Editing a minibinder against a Pseudoroseomonas DUF3293 protein

The binder covers a surface made of a short helix near the target's N-terminus and several neighboring loops, where exposed hydrophobic side chains lie among charged ones. The target is a DUF3293 domain-containing protein from Pseudoroseomonas, possibly just one domain of it, and the binder has 66 residues in three helices.

Target sequence: MHSACTPFLEIYRATLYHVTNPPYCLTIRLDGRRHPGLDRLLGRHGARRAVFITAWNPWSRAAGLAANRRAQARLRARLREAPGLRVLRGFGAWPEAPEKGEESLLALGLDAEAGAALGRAFRQNAVVVLRRGAPAALLCLR

Starting binder: EVKLSSLKSDAAWAEFLAKFMKENAERMSPKERYLYKKHLRKLRAETITPEELEKLRMLVEQFYAD

Predicted structure:
Amino acid sequence: MHSACTPFLEIYRATLYHVTNPPYCLTIRLDGRRHPGLDRLLGRHGARRAVFITAWNPWSRAAGLAANRRAQARLRARLREAPGLRVLRGFGAWPEAPEKGEESLLALGLDAEAGAALGRAFRQNAVVVLRRGAPAALLCLR
Amino acid sequence: EVKLSSLKSDAAWAEFLAKFMKENAERMSPKERYLYKKHLRKLRAETITPEELEKLRMLVEQFYAD
């Protein structure tokens, strides 16, 4: 299989995908398990789907903090323009380098296809797609 | 730019990768650095598998493509 994700899969699967938007404080893992706290969050907002996405570090290359912050602001603006979405703050942390984590967003109501298109527009190798009642899944974008 | 197909041995790969990492250190994320270091260690120990070598090749090719 030829995917830009392939050499990074170990890392993406080990990454902790935190929702850090009060009142929510929970962690999404790619571990094949359902996440009841996430299911409740989705239900509270009337959402059956979500995407955990970042604009930081395109192609998993180091970018400067200012560039990452600007890209993330553009991503947030794009998401807030879409009708019916709720955007929560998140943070992706690879346990081997947690201080180098990436600001992220959990977009409630965003389906996998729209999430993939947005991730590609922001040059990401992958996004995490979520459905209420199902384990989190990694979606490889190139 | 080195053609990766010309790297015929683990030793040749190790020599290339060490130089590649040194030359590109400023652009490497912690994730990339971890993966390159892991592969380099395995190349030098001659324990790298064909699947791992394919992943290394993909990483380097993606780096050059970007």
């Amino acid at each position: 299989m030829h995917s830009a994700c392939t050499p990074f899969l170990e890392i993406y699967r080990a990454t902790l995908y935190h929702v850090t938007n009060p009142p929510y404080c929970l962690t999404i893992r790619l571990d094949g398990r359902r996440h009841p706290g996430l299911d409740r969050l989705l239900g509270r907002h009337g959402a059956r789907r979500a995407v955990f996405i970042t604009a930081w570090n395109p192609w998993s290359r180091a970018a400067g903090l200012a560039a990452n912050r600007r890209a993330q602001a553009r991503l947030r603006a794009r998401l807030r323009e879409a009708p019916g979405l709720r955007v929560l703050r998140g943070f992706g942390a690879w346990p081997e380098a947690p201080e180098k984590g990436e600001e992220s967003l959990l977009a409630l109501g965003l389906d996998a296809e729209a999430g993939a298109a947005l991730g590609r527009a922001f040059r990401q190798n992958a996004v995490v797609v979520l459905r209420r009642g199902a384990p989190a899944a990694l979606l490889c974008l190139r | 730019e080195v053609k990766l197909s010309s790297l015929k041995s683990d030793a040749a790969w190790a020599e290339f990768l060490a130089k590649f990492m040194k030359e590109n250190a400023e652009r490497m994320s912690p994730k990339e650095r971890y993966l390159y270091k892991k592969h380099l260690r395995k190349l030098r120990a001659e324990t790298i598998t064909p699947e791992e070598l394919e992943k290394l090749r993909m990483l380097v090719e993606q780096f050059y493509a970007d």

Every structure and binding effect here is computed, so however plausible it looks, none has been measured.

At the start, binder Leu35 and Leu59 meet the target helix around Pro7, Phe8 and Ile11, while binder Lys31 and Lys38 form salt bridges with target Glu102 and Glu10. Each round edits the incumbent, meaning the best design so far. Edited residues always belong to the binder, and the partners they touch belong to the target.

Round 1 changes Asp10 to Pro, Met58 to Gln and Gln62 to Met. Asp10 has no lasting partner, but in the third helix Met58 rests on target His2, Thr6 and Pro7, and Gln62 touches Ala4 and hydrogen bonds through its backbone to Arg61. The variant scores below the incumbent, and the model cannot place it reliably. Proline may disturb the first helix, or Gln58 may be too polar for its patch.

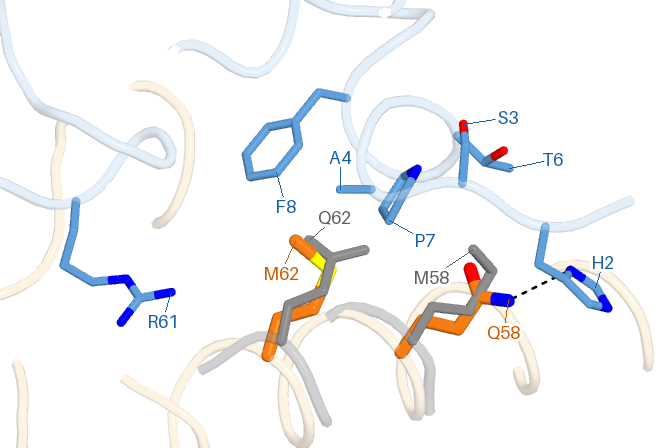
Gln62 to Met and Met58 to Gln near target Ala4, Thr6 and Pro7, with old side chains gray, new ones orange and target residues blue. In every panel, a dashed line is a polar contact in that particular model; the discussion ignores those that don't recur across predictions.

Round 2 tries Arg27 to Leu and Glu54 to Gln. Arg27, late in the first helix, shares a backbone hydrogen bond with target Ala62 and sits near the like charge of Arg61; Glu54 makes no regular contact. The pair is predicted to weaken binding. No dependable pose emerges, so relieving the apparent repulsion is not enough here.

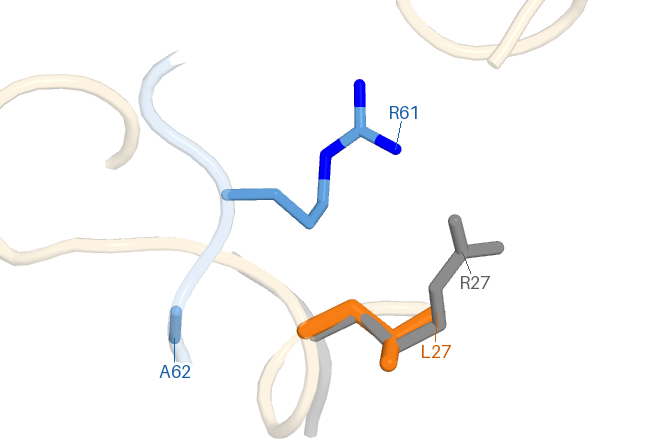
Arg27 to Leu beside target Arg61 and Ala62.

In round 3, Glu32 goes to Met and Gln62 to Glu. Glu32, in the second helix, touches target Phe8 and forms a salt bridge with Arg61, while Gln62 lies against Ala4. This design is less likely to bind, by the model. Its placement is uncertain, leaving open whether the bulky methionine or the relocated charge is responsible.

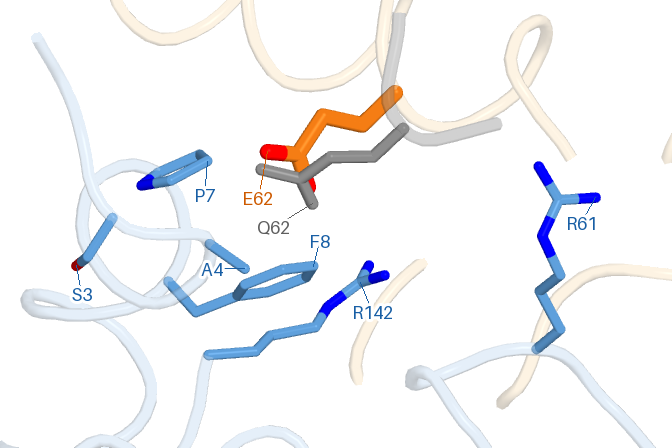
Gln62 to Glu among target Ala4, Phe8, Arg61 and Arg142.

Round 4 takes Pro30 to Val and Lys55 to Leu. Pro30 starts the second helix against target Lys100, and Lys55, in the third, only grazes Thr6 and Pro7. The edits are predicted to strengthen binding, and both enter the incumbent. Val30 reaches Ala97 as well as Lys100, and Leu55 settles on Thr6, though binder Gln62 loses its backbone bond to Arg61. Added nonpolar contact is the likely gain, from either edit or both.

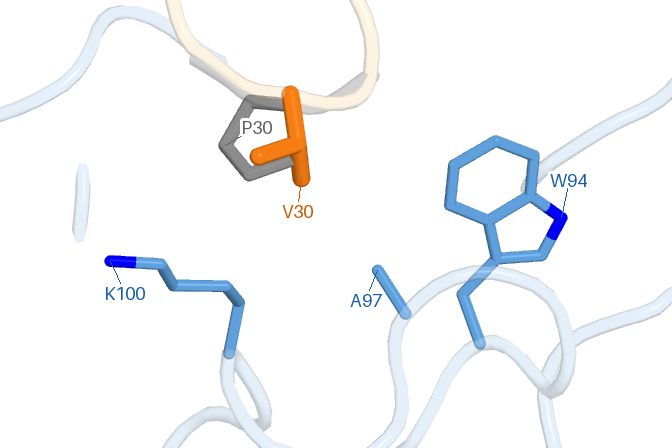
Pro30 to Val near target Trp94, Ala97 and Lys100.

Round 5 combines Met28 to Tyr, Leu35 to Ile and Phe63 to Glu. Met28, in a loop, brushes target Ala62; Leu35 covers Phe8 and Ile11; Phe63 lies on Arg61. The result scores far below the incumbent, with no trustworthy pose. Isoleucine branches close to the backbone and may fit poorly where leucine sat, and glutamate gives up a ring that can lie along an arginine.

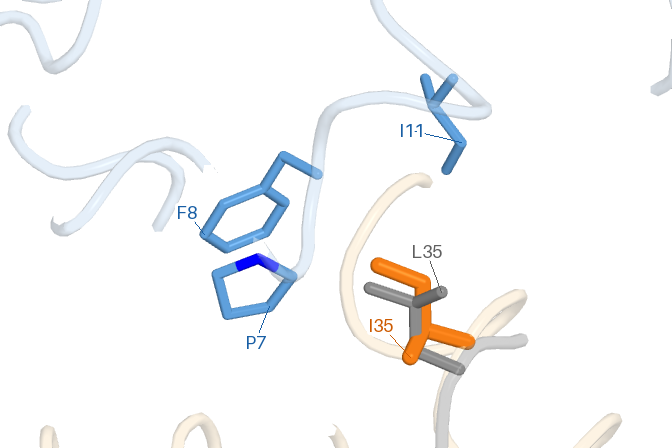
Leu35 to Ile facing target Pro7, Phe8 and Ile11.

Round 6 brings Val30 to Ile, Leu55 to Gln and Phe63 to Leu, at positions touching target Ala97 and Lys100, Thr6, and Arg61 respectively. The set is predicted to be very damaging. Each new side chain keeps those partners, but binder Asp66 loses its contact with Trp59 and its salt bridge to Arg142. Perhaps the smaller residue at 63 lets the binder's tail shift, though the other edits could contribute.

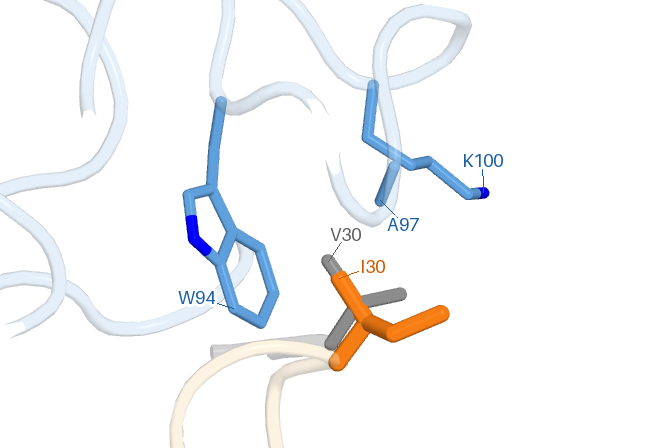
Val30 to Ile near target Trp94, Ala97 and Lys100.

The edits in round 7 are Met28 to Ile, Glu32 to Ala and Asp66 to Asn. Met28 skims target Ala62, and Glu32 touches Phe8 and pairs with Arg61. The terminal Asp66 rests on Trp59 and forms salt bridges with Arg61 and Arg142. The variant is superior by the score, so all three are kept.

Ile28 still only skims Ala62, and Ala32 hardly reaches Phe8 and Ser60. Asn66 stays on Trp59, hydrogen bonds to Arg142 and bonds through its backbone to Arg61. Elsewhere, binder Phe63 gains a backbone bond to Arg61, Lys31 meets Tyr12, and Lys38 presses against Glu10. Burying charges costs solvation, so neutral groups and a closer fit may repay the lost salt bridges.

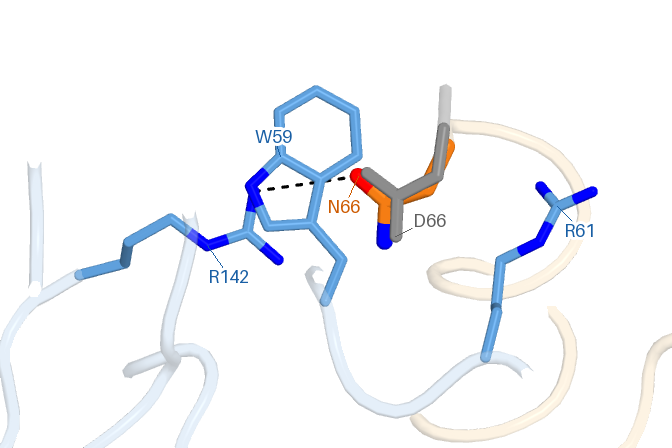
Asp66 to Asn with target Trp59, Arg61 and Arg142.

Round 8 changes Arg27 to Lys and Gln62 to Asn. Arg27 still bonds to target Ala62 near Arg61, and Gln62 now both touches Ala4 and hydrogen bonds to its backbone. Binding is predicted to weaken. Lys27 keeps the old contacts, but Asn62 only grazes Ala4, Phe8, Trp59 and Arg142, and binder Asn66 loses its backbone bond to Arg61. Asparagine, one methylene shorter, probably cannot bridge to Ala4.

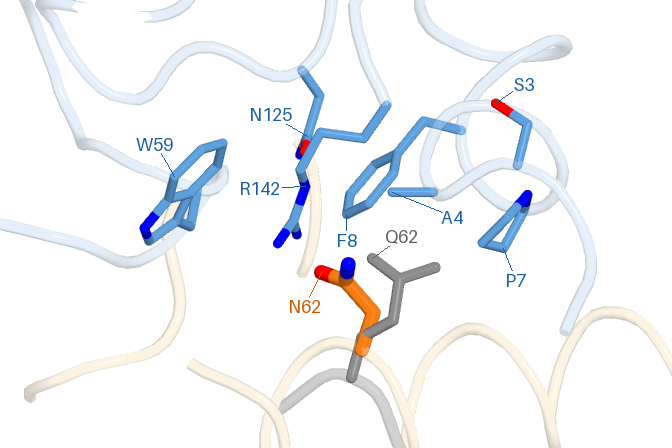
Gln62 to Asn among target Ala4, Phe8, Trp59 and Arg142.

Round 9 takes Arg27, beside target Arg61 and Ala62, to Lys again, along with Leu43 to Ala and Leu53 to Val. Neither leucine touches the target consistently. These edits are predicted to be advantageous and are carried forward. Lys27 behaves as before, Ala43 and Val53 gain no partners, and Asn66 again loses its backbone bond, so the contacts do not explain the gain. It does cast suspicion on Asn62 in round 8.

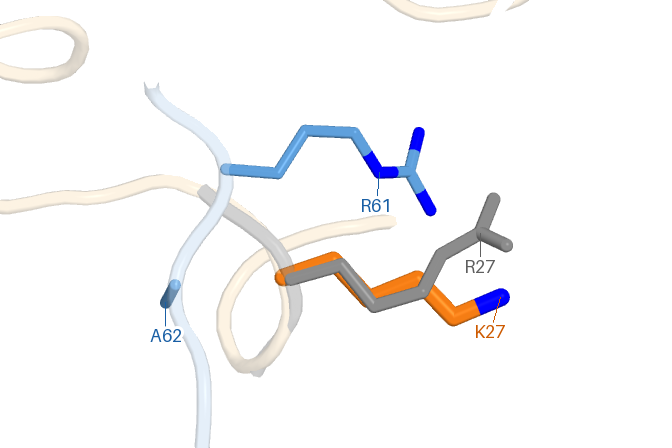
Arg27 to Lys beside target Arg61 and Ala62.

Round 10 changes Ser6 to Thr, Ser9 to Thr and Gln62 to Asn. The serines lie in an early loop without stable partners, whereas Gln62 holds target Ala4. The design is inferior by the score. The threonines add no contacts, while Asn62 leaves Ala4, touches Phe8 and hydrogen bonds to Arg142 and the Trp59 backbone. These new bonds apparently do not make up for the old one.

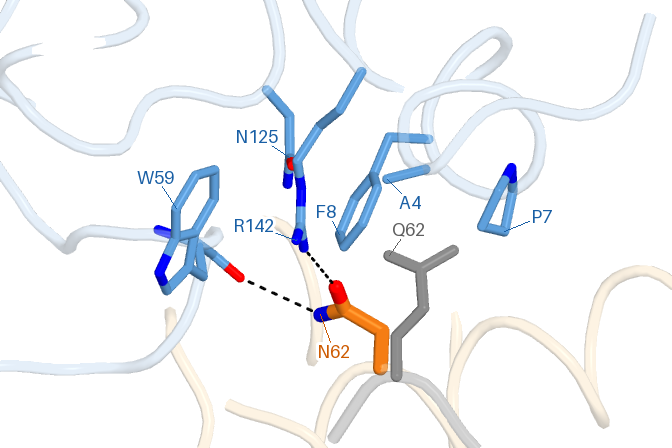
Gln62 to Asn with target Ala4, Phe8, Trp59 and Arg142.

Round 11 tries Glu26 to Ile, Ser29 to Arg and Phe63 to Asp. Glu26 is marginally in touch with target Ala62. Ser29, in the loop before the second helix, touches Ala62 and hydrogen bonds to the Ser60 backbone, and Phe63 holds Arg61. The variant is much less likely to bind, by the model, which finds no convincing pose. Arginine may crowd the serine's site and repel Arg61, and aspartate lacks the ring's broad face.

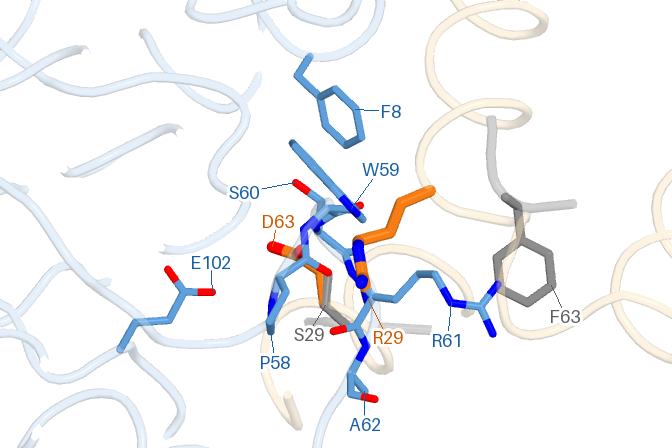
Ser29 to Arg and Phe63 to Asp near target Ser60, Arg61 and Ala62, with the variant laid onto the earlier design's pose.

Round 12 pairs Ser9 to Thr, away from the interface, with Gln62 to Asn, at the contact with target Ala4. It scores below the incumbent. Asn62 again turns to Phe8, Trp59 and Arg142, so the loss in round 10 does not require the edit at binder position 6.

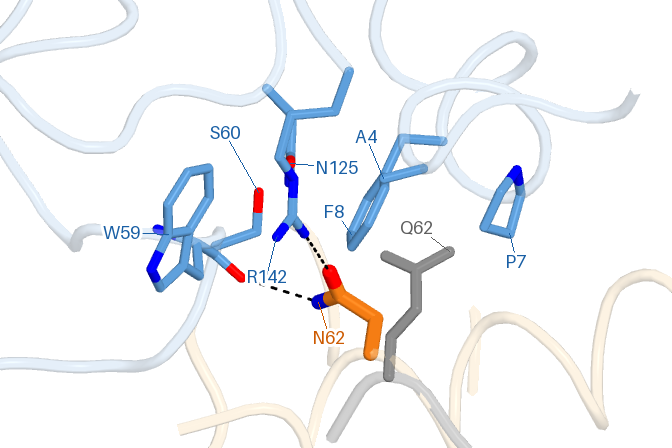
Gln62 to Asn near target Ala4, Trp59, Ser60 and Arg142.

In round 13, Glu26 goes to Tyr, Val30 to Ile and Leu55 to Phe. Glu26 brushes target Ala62, Val30 now sits on Trp94 and Lys100, and Leu55 covers Thr6 and Pro7. The edits are predicted to weaken binding sharply, and the pose becomes unreliable. All three add bulk, which suggests crowding.

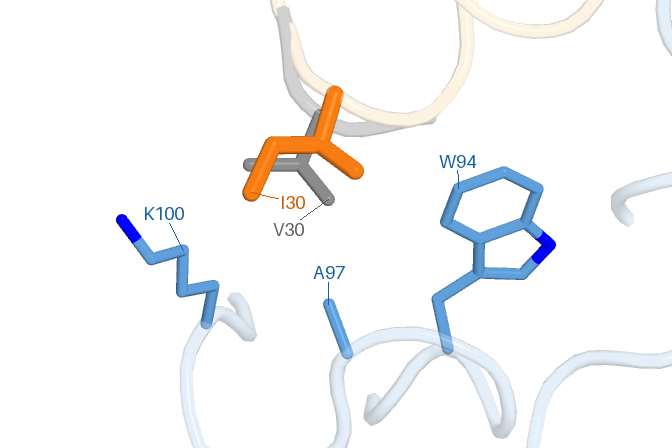
Val30 to Ile against target Trp94, Ala97 and Lys100.

Round 14 makes Leu56 to Ala and Gln62 to Asn. Leu56, in the third helix, has no steady partner, and Gln62 bonds to target Ala4. The pair is far inferior by the score. Asn62 shifts as before and Ala56 gains no contact, while binder Lys31 loses Phe8. Leu56 may brace the helices that present the binding face.

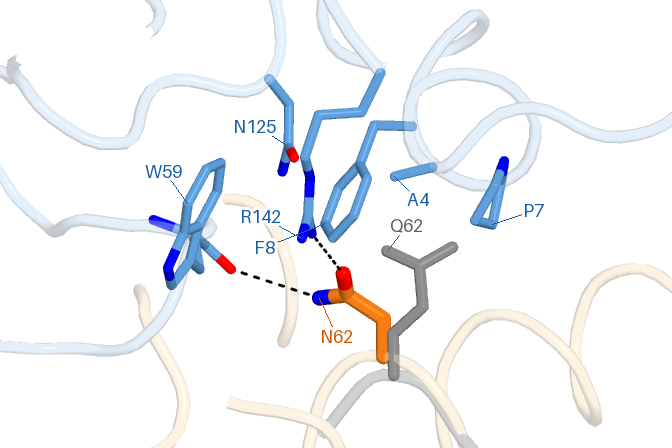
Gln62 to Asn near target Ala4, Pro7, Phe8 and Trp59.

Round 15 changes Lys27 to Gln, Ser29 to Asn and Leu55 to Tyr. The first two hydrogen bond to the target backbone at Ala62 and Ser60 respectively, and Leu55 lies over Thr6 and Pro7. The combination is predicted to be highly damaging. With no credible pose, one can only suspect that positions 29 and 55 lack room for larger side chains.

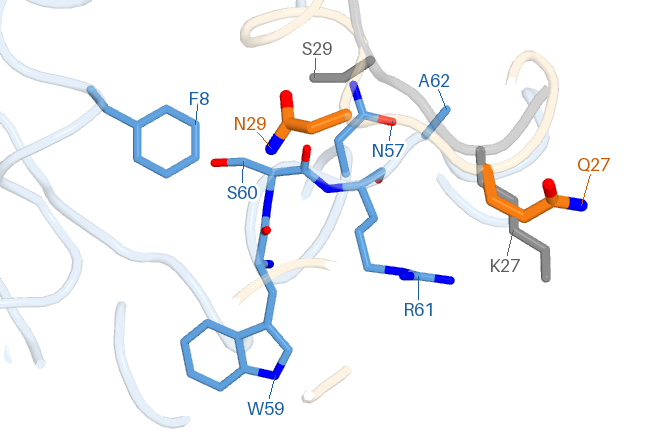
Ser29 to Asn and Lys27 to Gln near target Ser60, Arg61 and Ala62, with the variant overlaid on the earlier design's pose.

Round 16 joins Ser9 to Thr, Leu56 to Ala and Gln62 to Asn; of these only Gln62 holds the target, at Ala4. It scores far below the incumbent. Asn62 makes its familiar switch, binder Tyr34 takes over Trp94 from Val30, and Lys31 loses Phe8. Only Ala56 separates this from the milder loss of round 12, which supports a structural role for the leucine.

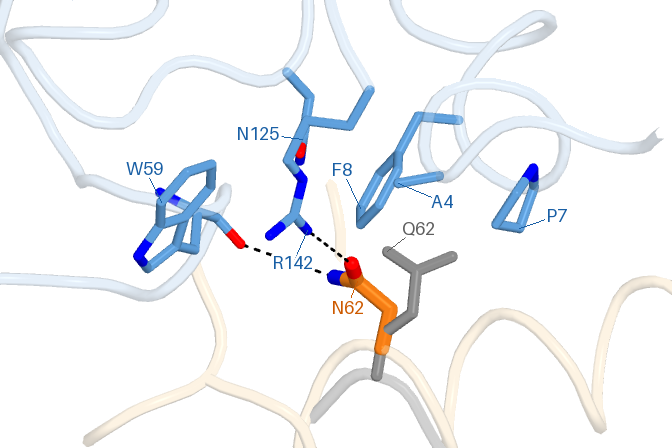
Gln62 to Asn beside target Ala4, Phe8, Trp59 and Arg142.

Round 17 tests Ser6 to Thr, which has no fixed partner, with Gln62 to Asn, next to target Ala4. Binding is predicted to weaken. Asn62 once more trades Ala4 for Phe8, Trp59 and Arg142. It is never tried alone, but it is the common factor in these repeated losses.

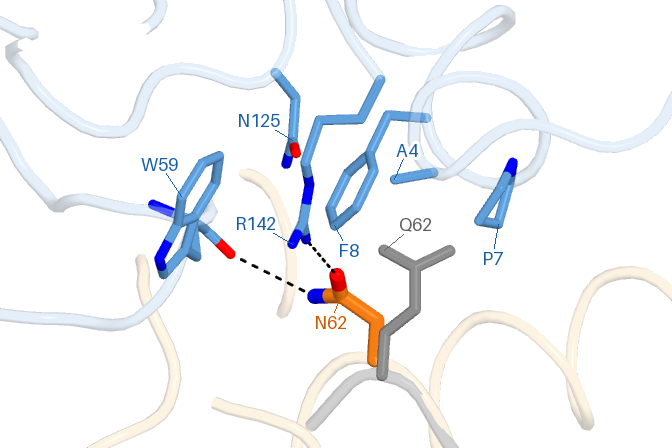
Gln62 to Asn amid target Ala4, Phe8, Asn125 and Arg142.

The best design overall is the incumbent from round 9, which scores far above the start and has a confidently predicted interface. It carries Lys27, Ile28, Val30, Ala32, Ala43, Val53, Leu55 and Asn66.

Final binder: EVKLSSLKSDAAWAEFLAKFMKENAEKISVKARYLYKKHLRKARAETITPEEVELLRMLVEQFYAN

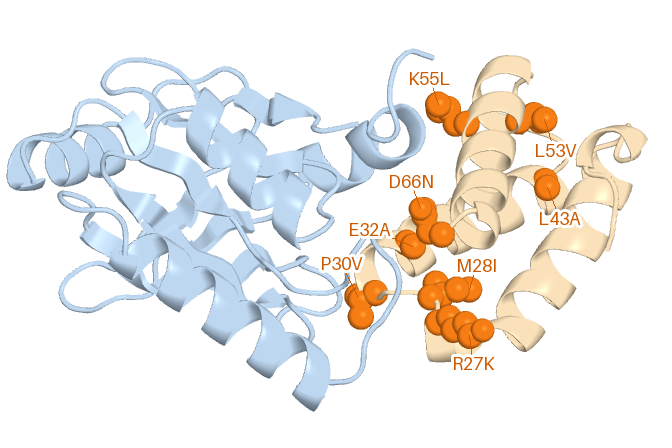
The final complex, with the target pale blue, the binder pale orange and side chains changed from the start as orange spheres.

The predictions favor a nonpolar face over target Thr6, Pro7, Phe8 and Ile11, supplied by binder Tyr34, Leu35, Leu55, Met58 and Leu59, with a compact Val30 against Trp94 and Lys100. Binder Lys31 lies along Phe8, Ile11, Tyr12 and Trp94 and pairs with Glu102, while Lys38 pairs with Glu10. Along the target loop from Trp59 to Ala62, they favor the backbone bond from binder position 27, a small hydrogen bonding Ser29, an aromatic Phe63 on Arg61, and a neutral Asn66 that also reaches Arg142. Position 62 seems to need glutamine's reach to Ala4.

Since edits always come in groups, the cautions are inferences. The predictions argue against extra bulk at binder positions 29, 30 and 55, shortening Gln62, trimming Leu56, and trading Phe63 for an acid merely because a target arginine is nearby.